The target is adenosylcobinamide kinase: MEGRLELVIGGRAQGKSAYVKKKYPNAVCLDEKDLTEDGRLPVGDQTQDIILWDHFHLCVRNWQQAGMTMDEMQDRIEAICRACRHLVIISDEVGNGIVPLQKGDRVYRDLVGNLLIGIASKAERVDRIICQIPQQIK

The starting nanobody, numbered sequentially like the target: DVQLVESGGGVVQPGGSLRLSCVASGYTVSYNSNGWYRQAPGKEREKVAHILITGRTDYADSAKGRFTISRDESKNTVYLQMNSLRPEDTAAYYCRAANALKSKVYWGQGTLVTVSS

Here is the predicted structure of the unmutated complex.
């Protein structure tokens, strides 16, 4: 029916990946470079492994630059969530209150924010990492 | 190499029907989001329909109730069934594939649909 979904967010260089890897040392790591390889997931459809989806915000940037639409992005995220018994999504917070001057940068910021809102609503746990210190916010 | 080859366009009277086909090579249709877009002369290319990797479909308001997108995995083909055609449906229709894992979007060359009395 459903697996576990966790979301780990925070500013750049706050130790998000290190925190999650220490918590789940045997997890299989999937990042934006792995998602661009061969058009296939690097793990099987049914996996018992804990999957770390690192650099989610960079994956979103790649999707936007390729011209993907919001419904295509949301659907892929949903498919990955359903394929994993335990998925941990790791992302920078792109919307930090500074409004970018360029329209394209604002579109990207809003896109990541909207996707993270959807992920957070489905996640059973959300942590924000500040200087390697986790703060559970869900 | 990924290739998308459309067929099935032509001239039809208002109220008629056409079925567009998009045969894919170099990838598997079920691993990608697929869609049909159209562009009328002097207008921007617009979405007509998507069929997503989960099978969920989404339609532009102008297509809802008249057009149906589907896929056949055994033939690696995506279809657009167009019913109750109107002159404003006249456009070049393009097949699209979006591969989120490669972060790539692919387009076909297009097939022309003309709806005229």
């Amino acid at each position: 029916m459903e697996g576990r979904l966790e979301l780990v967010i925070g500013g750049r260089a706050q130790g998000k990946s290190a925190y999650v890897k220490k918590k789940y040392p045997n997890a299989v790591c999937l990042d934006e470079k792995d998602l661009t390889e061969d058009g296939r997931l690097p793990v099987g459809d049914q996996t018992q492994d804990i999957i770390l989806w690192d650099h989610f915000h960079l994956c979103v940037r790649n999707w936007q630059q390729a011209g993907m639409t919001m419904d295509e992005m949301q659907d892929r995220i949903e498919a990955i969530c359903r394929a994993c018994r335990h998925l941990v999504i790791i992302s920078d917070e792109v919307g930090n209150g500074i409004v970018p001057l360029q329209k394209g940068d604002r579109v990207y910021r809003d896109l990541v924010g909207n996707l993270l809102i959807g992920i957070a609503s489905k996640a059973e746990r959300v942590d924000r990492i500040i200087c390697q210190i986790p703060q559970q916010i869900k | 190499d990924v290739q998308l080859v459309e067929s099935g366009g032509g001239v039809v009277q208002p109220g008629g029907s056409l079925r567009l086909s998009c045969v894919a090579s170099g990838y598997t249709v079920s691993y990608n989001s697929n869609g049909w877009y159209r562009q009328a002369p002097g207008k921007e290319r617009e979405k007509v329909a998507h069929i997503l990797i989960t099978g969920r479909t989404d339609y532009a308001d102008s297509a809802k109730g008249r057009f149906t997108i589907s896929r056949d995995e055994s033939k690696n083909t995506v279809y657009l069934q167009m019913n109750s055609l109107r002159p404003e449906d006249t456009a070049a229709y393009y097949c699209r594939a979006a591969n989120a894992l490669k972060s790539k979007v692919y387009w076909g060359q297009g097939t022309l649909v003309t709806v005229s009395s």

All structures and changes in binding described here are computed, and none has been checked by experiment.

What happens on changing the binder's Leu52 to Glu, where CDR2 rests against the target's Asp71, Glu72 and Asp75? Predicted binding is greatly reduced, and the model finds no reliable placement. The three acidic residues probably repel the added carboxylate.

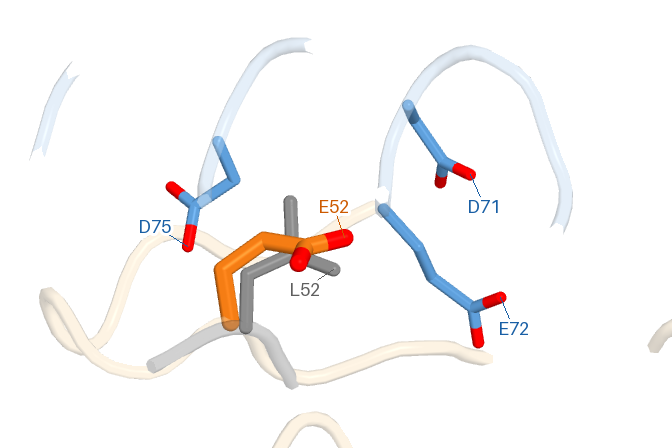
Leu52 to Glu on the starting pose, with the old side chain gray, the new one orange, and target Asp71, Glu72 and Asp75 blue. Throughout, dashed lines are the polar contacts of just the one model drawn; the text follows the consensus of the predictions, so the two can differ.

How about Tyr31 to Leu in CDR1, where the backbone hydrogen-bonds to target Arg76? This is predicted to strengthen binding, and the variant becomes the template, the design on which further substitutions are made. Leu31 makes the same bond, so the contacts do not explain the gain.

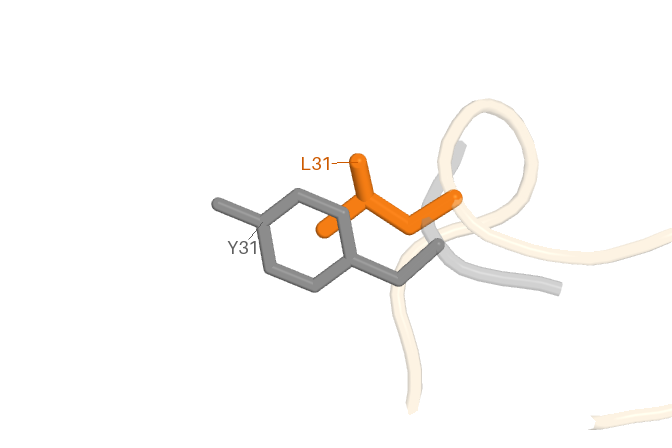
Tyr31 to Leu in the binder.

What if Leu31 to Thr comes with Ala100 to Ser and Val105 to Ile in CDR3? On the target, Leu31 bonds to Arg76, Ala100 touches Trp63, Met68 and Arg76, and Val105 touches Met68. Predicted binding is improved, and all three enter the template. Ser100 adds a hydrogen bond to Arg76, Ile105 reaches target Gly67, and the loop gains bonds to the target backbone at Thr36 and Gly39. Better anchoring of CDR3 may be responsible, though no substitution is isolated.

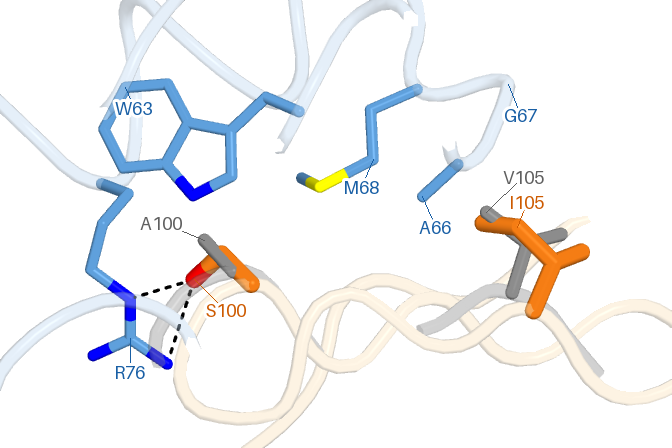
Ala100 to Ser and Val105 to Ile, with target Trp63, Gly67, Met68 and Arg76.

What does His50 to Asn do, at a CDR2 residue that touches target Thr69 and Glu72 and hydrogen-bonds to Asp71? The variant is less likely to bind, by the model. Asn50 bonds only to Glu72, and binder Lys47 loses its salt bridge to Asp71. The smaller amide apparently covers less than the ring.

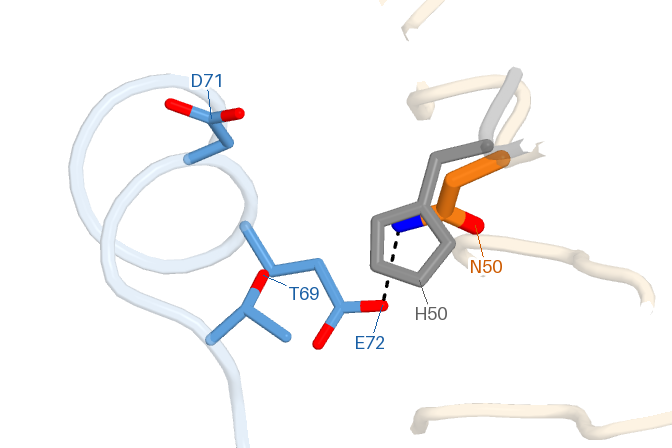
His50 to Asn, with target Thr69, Asp71 and Glu72.

How does CDR2 respond to Leu52 to Phe, Arg56 to Gln and Asp58 to Glu? Leu52 lies on the target's acidic patch, Arg56 pairs with its Asp75 and Glu78, and Asp58 sits near its Asp71. Predicted binding falls sharply, with no convincing complex. Crowding at 52 and the lost positive charge could both contribute.

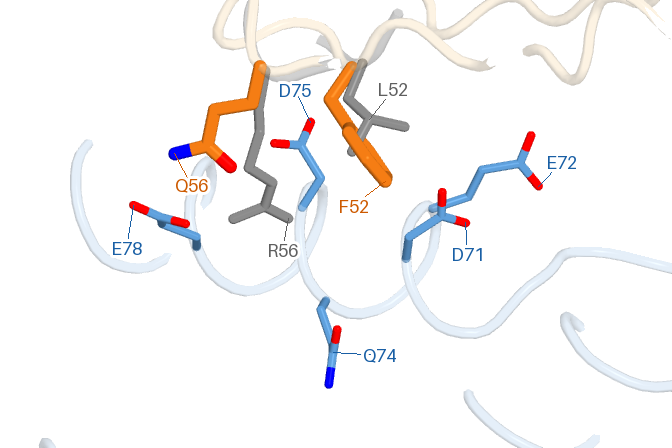
Leu52 to Phe and Arg56 to Gln on the template's pose, with target Asp71, Asp75 and Glu78.

What follows from Thr57 to Leu, Asp58 to Asn, Asn99 to Leu and Ser103 to Tyr? Thr57 and Asn99 have no lasting contacts, Asp58 faces the like charge of target Asp71, and Ser103 bonds to the backbone of target Thr36. This round is predicted to strengthen binding, and all four join the template. Asn58 hydrogen-bonds to Asp71, while Tyr103 bonds to the target's Glu32 backbone and lies against its Leu35, Cys59, Asn62 and Trp63. Leu57 and Leu99 make little or no contact, and binder Asn32 gains a bond to target Arg76. Relieved repulsion and broader packing are plausible causes.

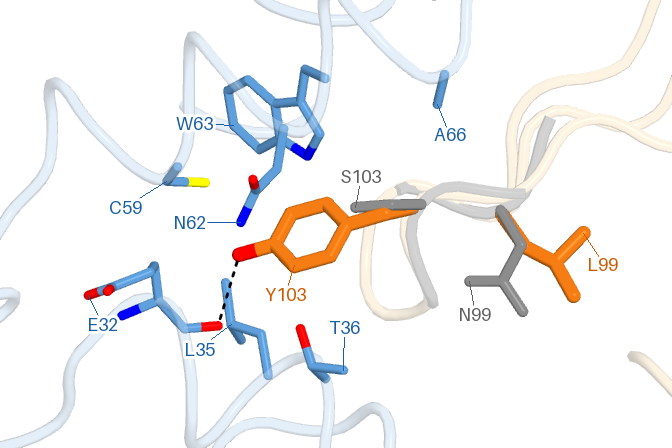
Ser103 to Tyr and Asn99 to Leu, with target Glu32, Leu35, Cys59, Asn62 and Trp63.

And Tyr103 to Gln alone, replacing that ring beside target Leu35 and Trp63? The model makes binding much less likely. Gln103 only grazes target Ala66, binder Leu101 leaves target Gly39 and Arg40, and binder Thr31 loses its bond. Glutamine may unsettle the interface beyond its own site.

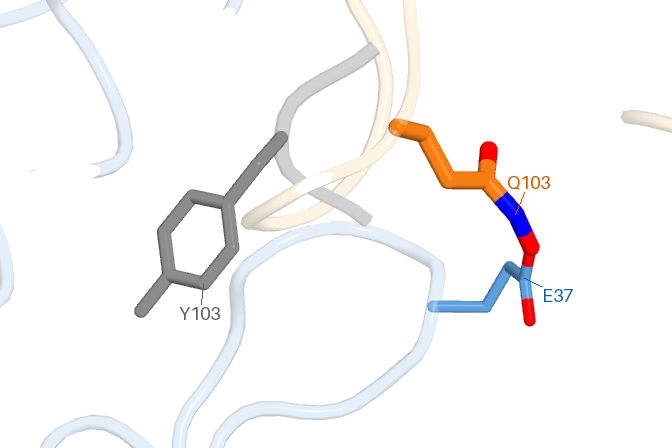
Tyr103 to Gln, with the template laid onto the variant's pose and target Glu37 drawn.

What about Thr54 to Ser, where the threonine hydrogen-bonds to target Asp75 and also touches Glu78, Ala79 and Arg82? Predicted binding is essentially unchanged, and the template keeps Thr54. Serine loses the packing but retains both backbone and side-chain bonds to Asp75, suggesting that the methyl group matters little.

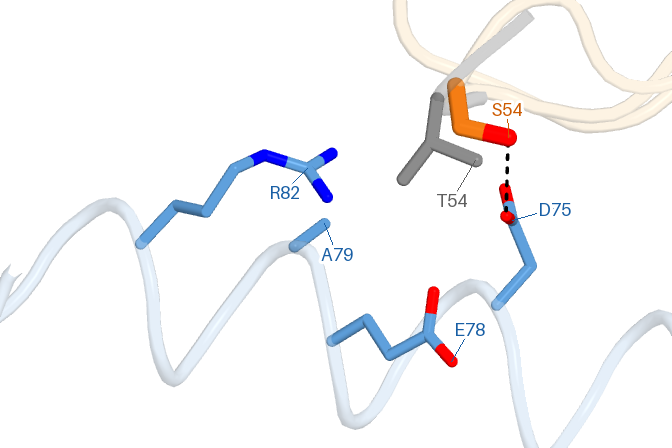
Thr54 to Ser, with target Asp75, Glu78, Ala79 and Arg82.

How do Ser33 to Pro, Thr54 to Arg and Tyr103 to Phe fare? On the target, Ser33 brushes Glu72, Thr54 bonds to Asp75 and Tyr103 bonds to Glu32. Together they are predicted to weaken binding. Pro33 meets Glu72 and Phe103 keeps the ring packing, but the bonds from 54 and 103 vanish, and Arg54 approaches the positive target Arg82. Lost bonds and repulsion probably outweigh any added contact.

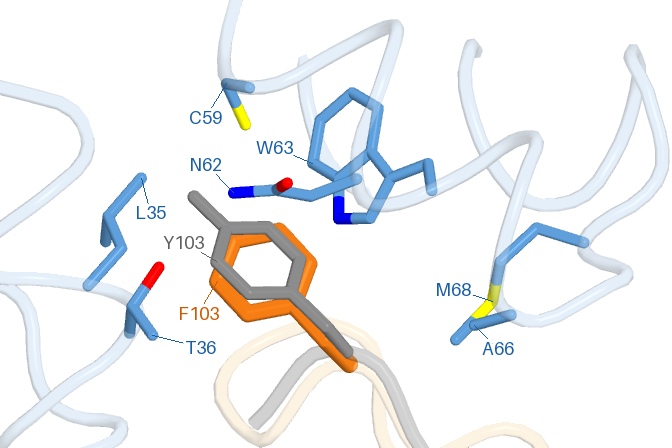
Tyr103 to Phe, with target Leu35, Thr36, Cys59, Asn62 and Trp63.

What comes of Ser33 to Tyr, Leu52 to Asn, Thr54 to Gln and Leu101 to Glu? The first three sit along the target helix bearing Glu72 and Asp75, while Leu101 touches target Leu35, Gly39, Arg40 and Arg76. Predicted binding is much reduced, and no dependable pose emerges. Making two packing leucines polar is one possible cause.

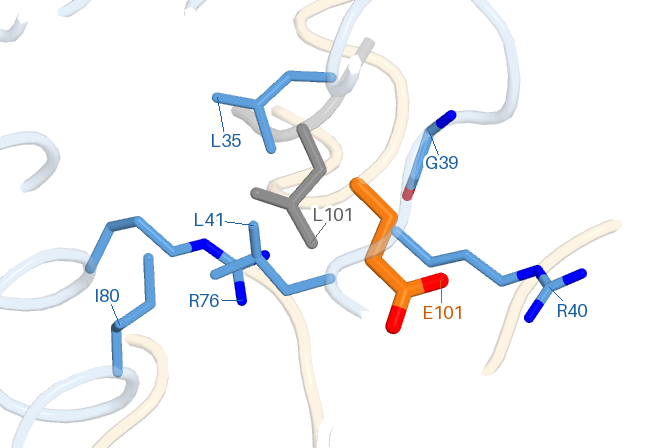
Leu101 to Glu on the template's pose, with target Leu35, Gly39, Arg40 and Arg76.

What about a round of Leu52 to His, Thr54 to Tyr, Arg96 to Lys and Tyr103 to Leu? Leu52 and Thr54 meet target Asp75, Arg96 bonds to the target's Gly67 backbone and pairs with its Glu72, and Tyr103 touches its Trp63. Binding is far less likely, by the model, which cannot settle on a complex. Lysine keeps the charge but lacks arginine's spread of hydrogen-bond donors, although any of the four could be responsible.

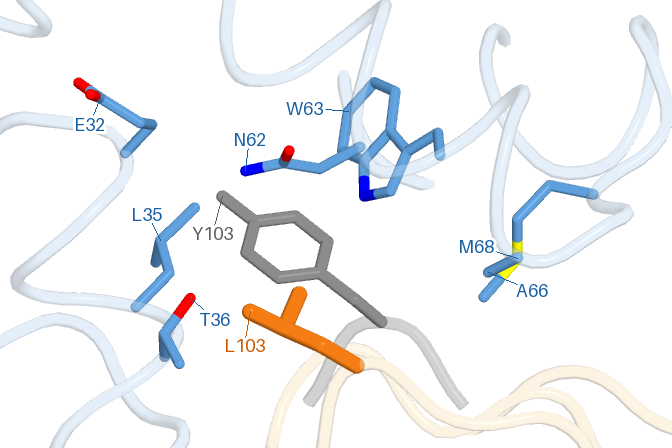
Tyr103 to Leu on the template's pose, with target Glu32, Leu35, Asn62 and Trp63.

Where do Thr54 to Met, Ala98 to Asn, Ser100 to Phe and Tyr103 to Leu lead? Thr54 bonds to target Asp75, Ala98 touches target Met68 and Glu72, and Ser100 and Tyr103 both meet target Trp63. Predicted binding is reduced. Asn98 gains bonds to target Glu72 and Arg76, but Met54 loses the side-chain bond, Phe100 shifts toward target Ala79 and Ile80, and Leu103 touches only target Asn62. The losses seem to exceed the gains.

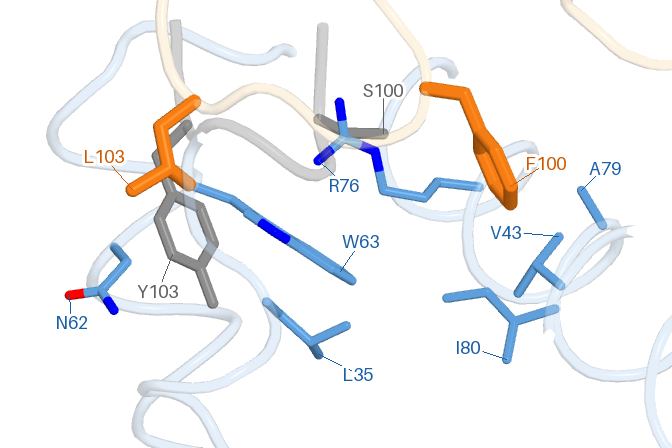
Tyr103 to Leu and Ser100 to Phe, with target Asn62, Trp63, Arg76, Ala79 and Ile80.

What is the effect of Thr31 to Asp, Leu99 to Asp and Tyr103 to Ser? On the target, Thr31 bonds to Arg76, Leu99 skims Met68, and Tyr103 spans Leu35, Cys59, Asn62 and Trp63. Predicted binding stays about level, and the template stands. Both aspartates keep the earlier contacts, while Ser103 touches only Asn62. The ring thus appears dispensable in this combination, and the contacts do not show what compensates.

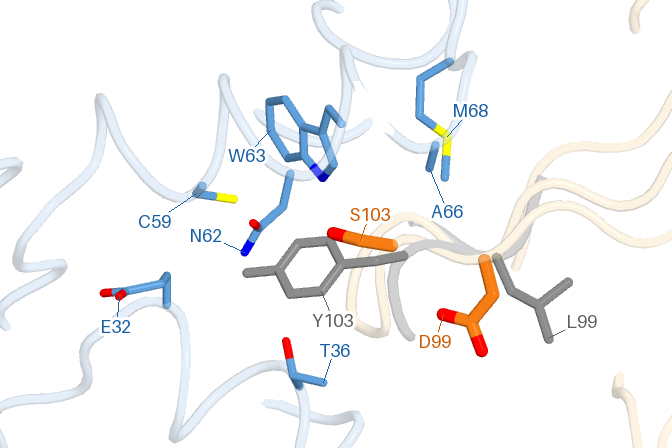
Tyr103 to Ser and Leu99 to Asp, with target Asn62, Trp63 and Met68.

How about His50 to Arg, Leu52 to Thr and Tyr103 to Glu, replacing two residues beside target Asp71 and Glu72 and the ring beside target Trp63? These are predicted to weaken binding severely, leaving no trustworthy placement. That echoes the other variants lacking Leu52, though the three effects cannot be separated.

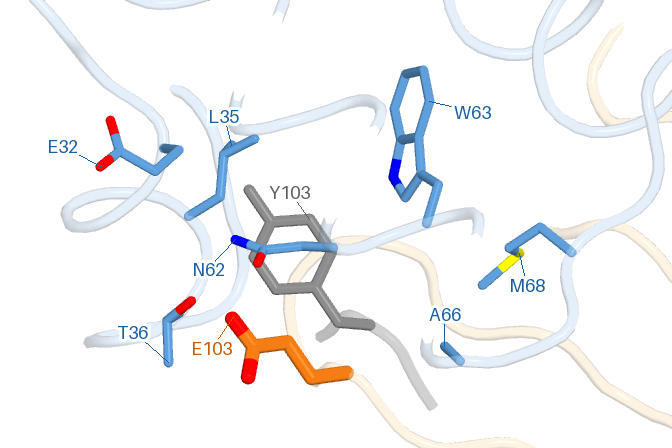
Tyr103 to Glu on the template's pose, with target Glu32, Leu35 and Trp63.

What happens with Asn58 to Asp, Ser100 to Ala, Tyr103 to Ser and Ile105 to Val? The first three hydrogen-bond to target Asp71, Arg76 and Glu32 respectively, and Ile105 touches target Gly67 and Met68. There is a large drop in predicted binding. Asp58 again faces a like charge, Ala100 makes no hydrogen bonds, and Ser103 and Val105 cover less surface. These costs probably add up, despite binder Lys47 regaining its salt bridge.

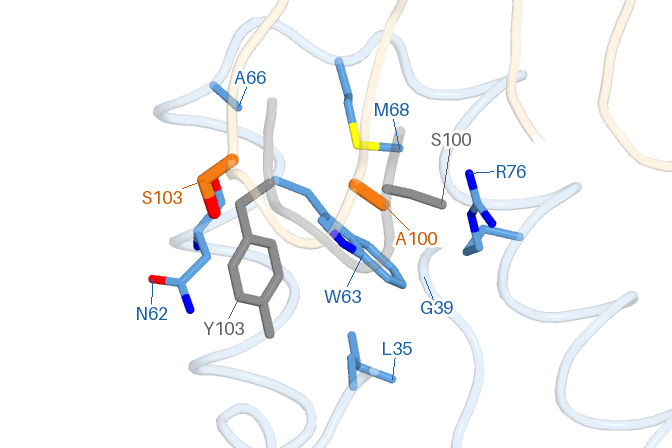
Tyr103 to Ser and Ser100 to Ala, with target Asn62, Trp63, Met68 and Arg76.

What of Asn58 to Tyr, Arg96 to Lys and Leu99 to Arg? On the target, Asn58 bonds to Asp71, Arg96 links Gly67 and Glu72, and Leu99 grazes Met68. The model finds this variant far less likely to bind and cannot place it reliably. Both rounds containing Lys96 end this way, which suggests a role for the arginine without proving it.

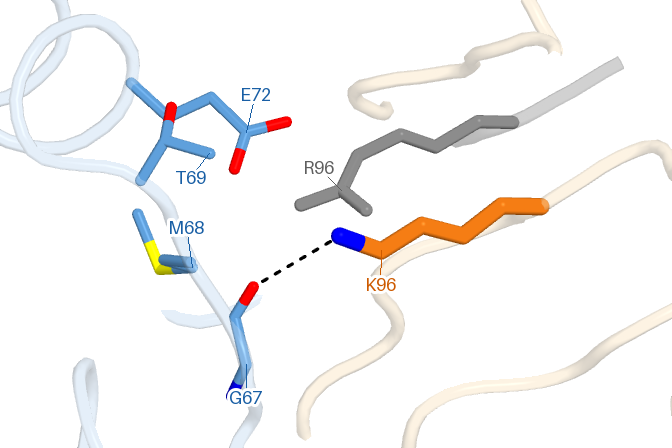
Arg96 to Lys, with target Gly67, Met68, Thr69 and Glu72.

How do Asn32 to Asp, Ser100 to Glu, Leu101 to Ile and Ile105 to Thr compare with the template? The first three contact target Arg76, and Ile105 rests on target Gly67 and Met68. Predicted binding is greatly reduced. Yet Asp32 and Glu100 both form salt bridges to Arg76, and Ile101 and Thr105 bond to the target backbone at Thr36 and Ala66. Binder Thr54 loses some packing, but the contacts explain little. Stripping water from two carboxylates may cost more than their bridges return.

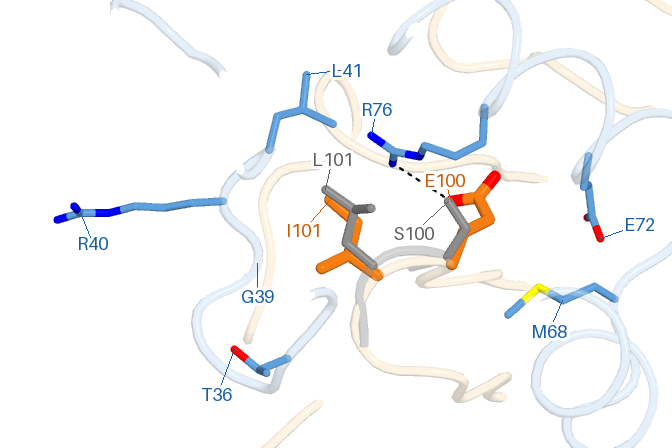
Leu101 to Ile and Ser100 to Glu, with target Thr36, Leu41, Met68 and Arg76.

The best design overall is the template from the sixth round: DVQLVESGGGVVQPGGSLRLSCVASGYTVSTNSNGWYRQAPGKEREKVAHILITGRLNYADSAKGRFTISRDESKNTVYLQMNSLRPEDTAAYYCRAALSLKYKIYWGQGTLVTVSS

It differs from the start by carrying Thr31, Leu57, Asn58, Leu99, Ser100, Tyr103 and Ile105. Its predicted binding is greatly improved, and its interface is modelled with confidence.

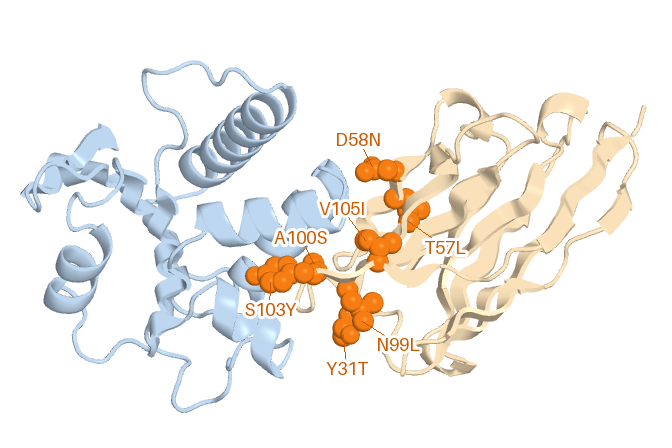
The final complex, with the target pale blue, the binder pale orange and side chains that differ from the start as orange spheres.

Along the target helix bearing Asp71, Glu72 and Asp75, the predictions favor a binder with Leu52 surrounded by hydrogen-bond donors and positive charges: His50, a small hydroxyl side chain at 54, Arg56, a neutral Asn58 and Arg96. Around target Leu35, Trp63, Met68 and Arg76, they favor a small polar Ser100 with packing from Leu101, Tyr103 and Ile105, although serine at 103 is tolerated in one combination. Single substitutions support the preferences at 50, 52, 54 and 103, while the others rest on grouped changes.

The predictions argue against replacing Leu52, adding acidic side chains opposite the acidic helix, placing large residues at 54 or 100, and using lysine at 96 or glutamine at 103. Extra salt bridges to target Arg76 are no guarantee of better predicted binding.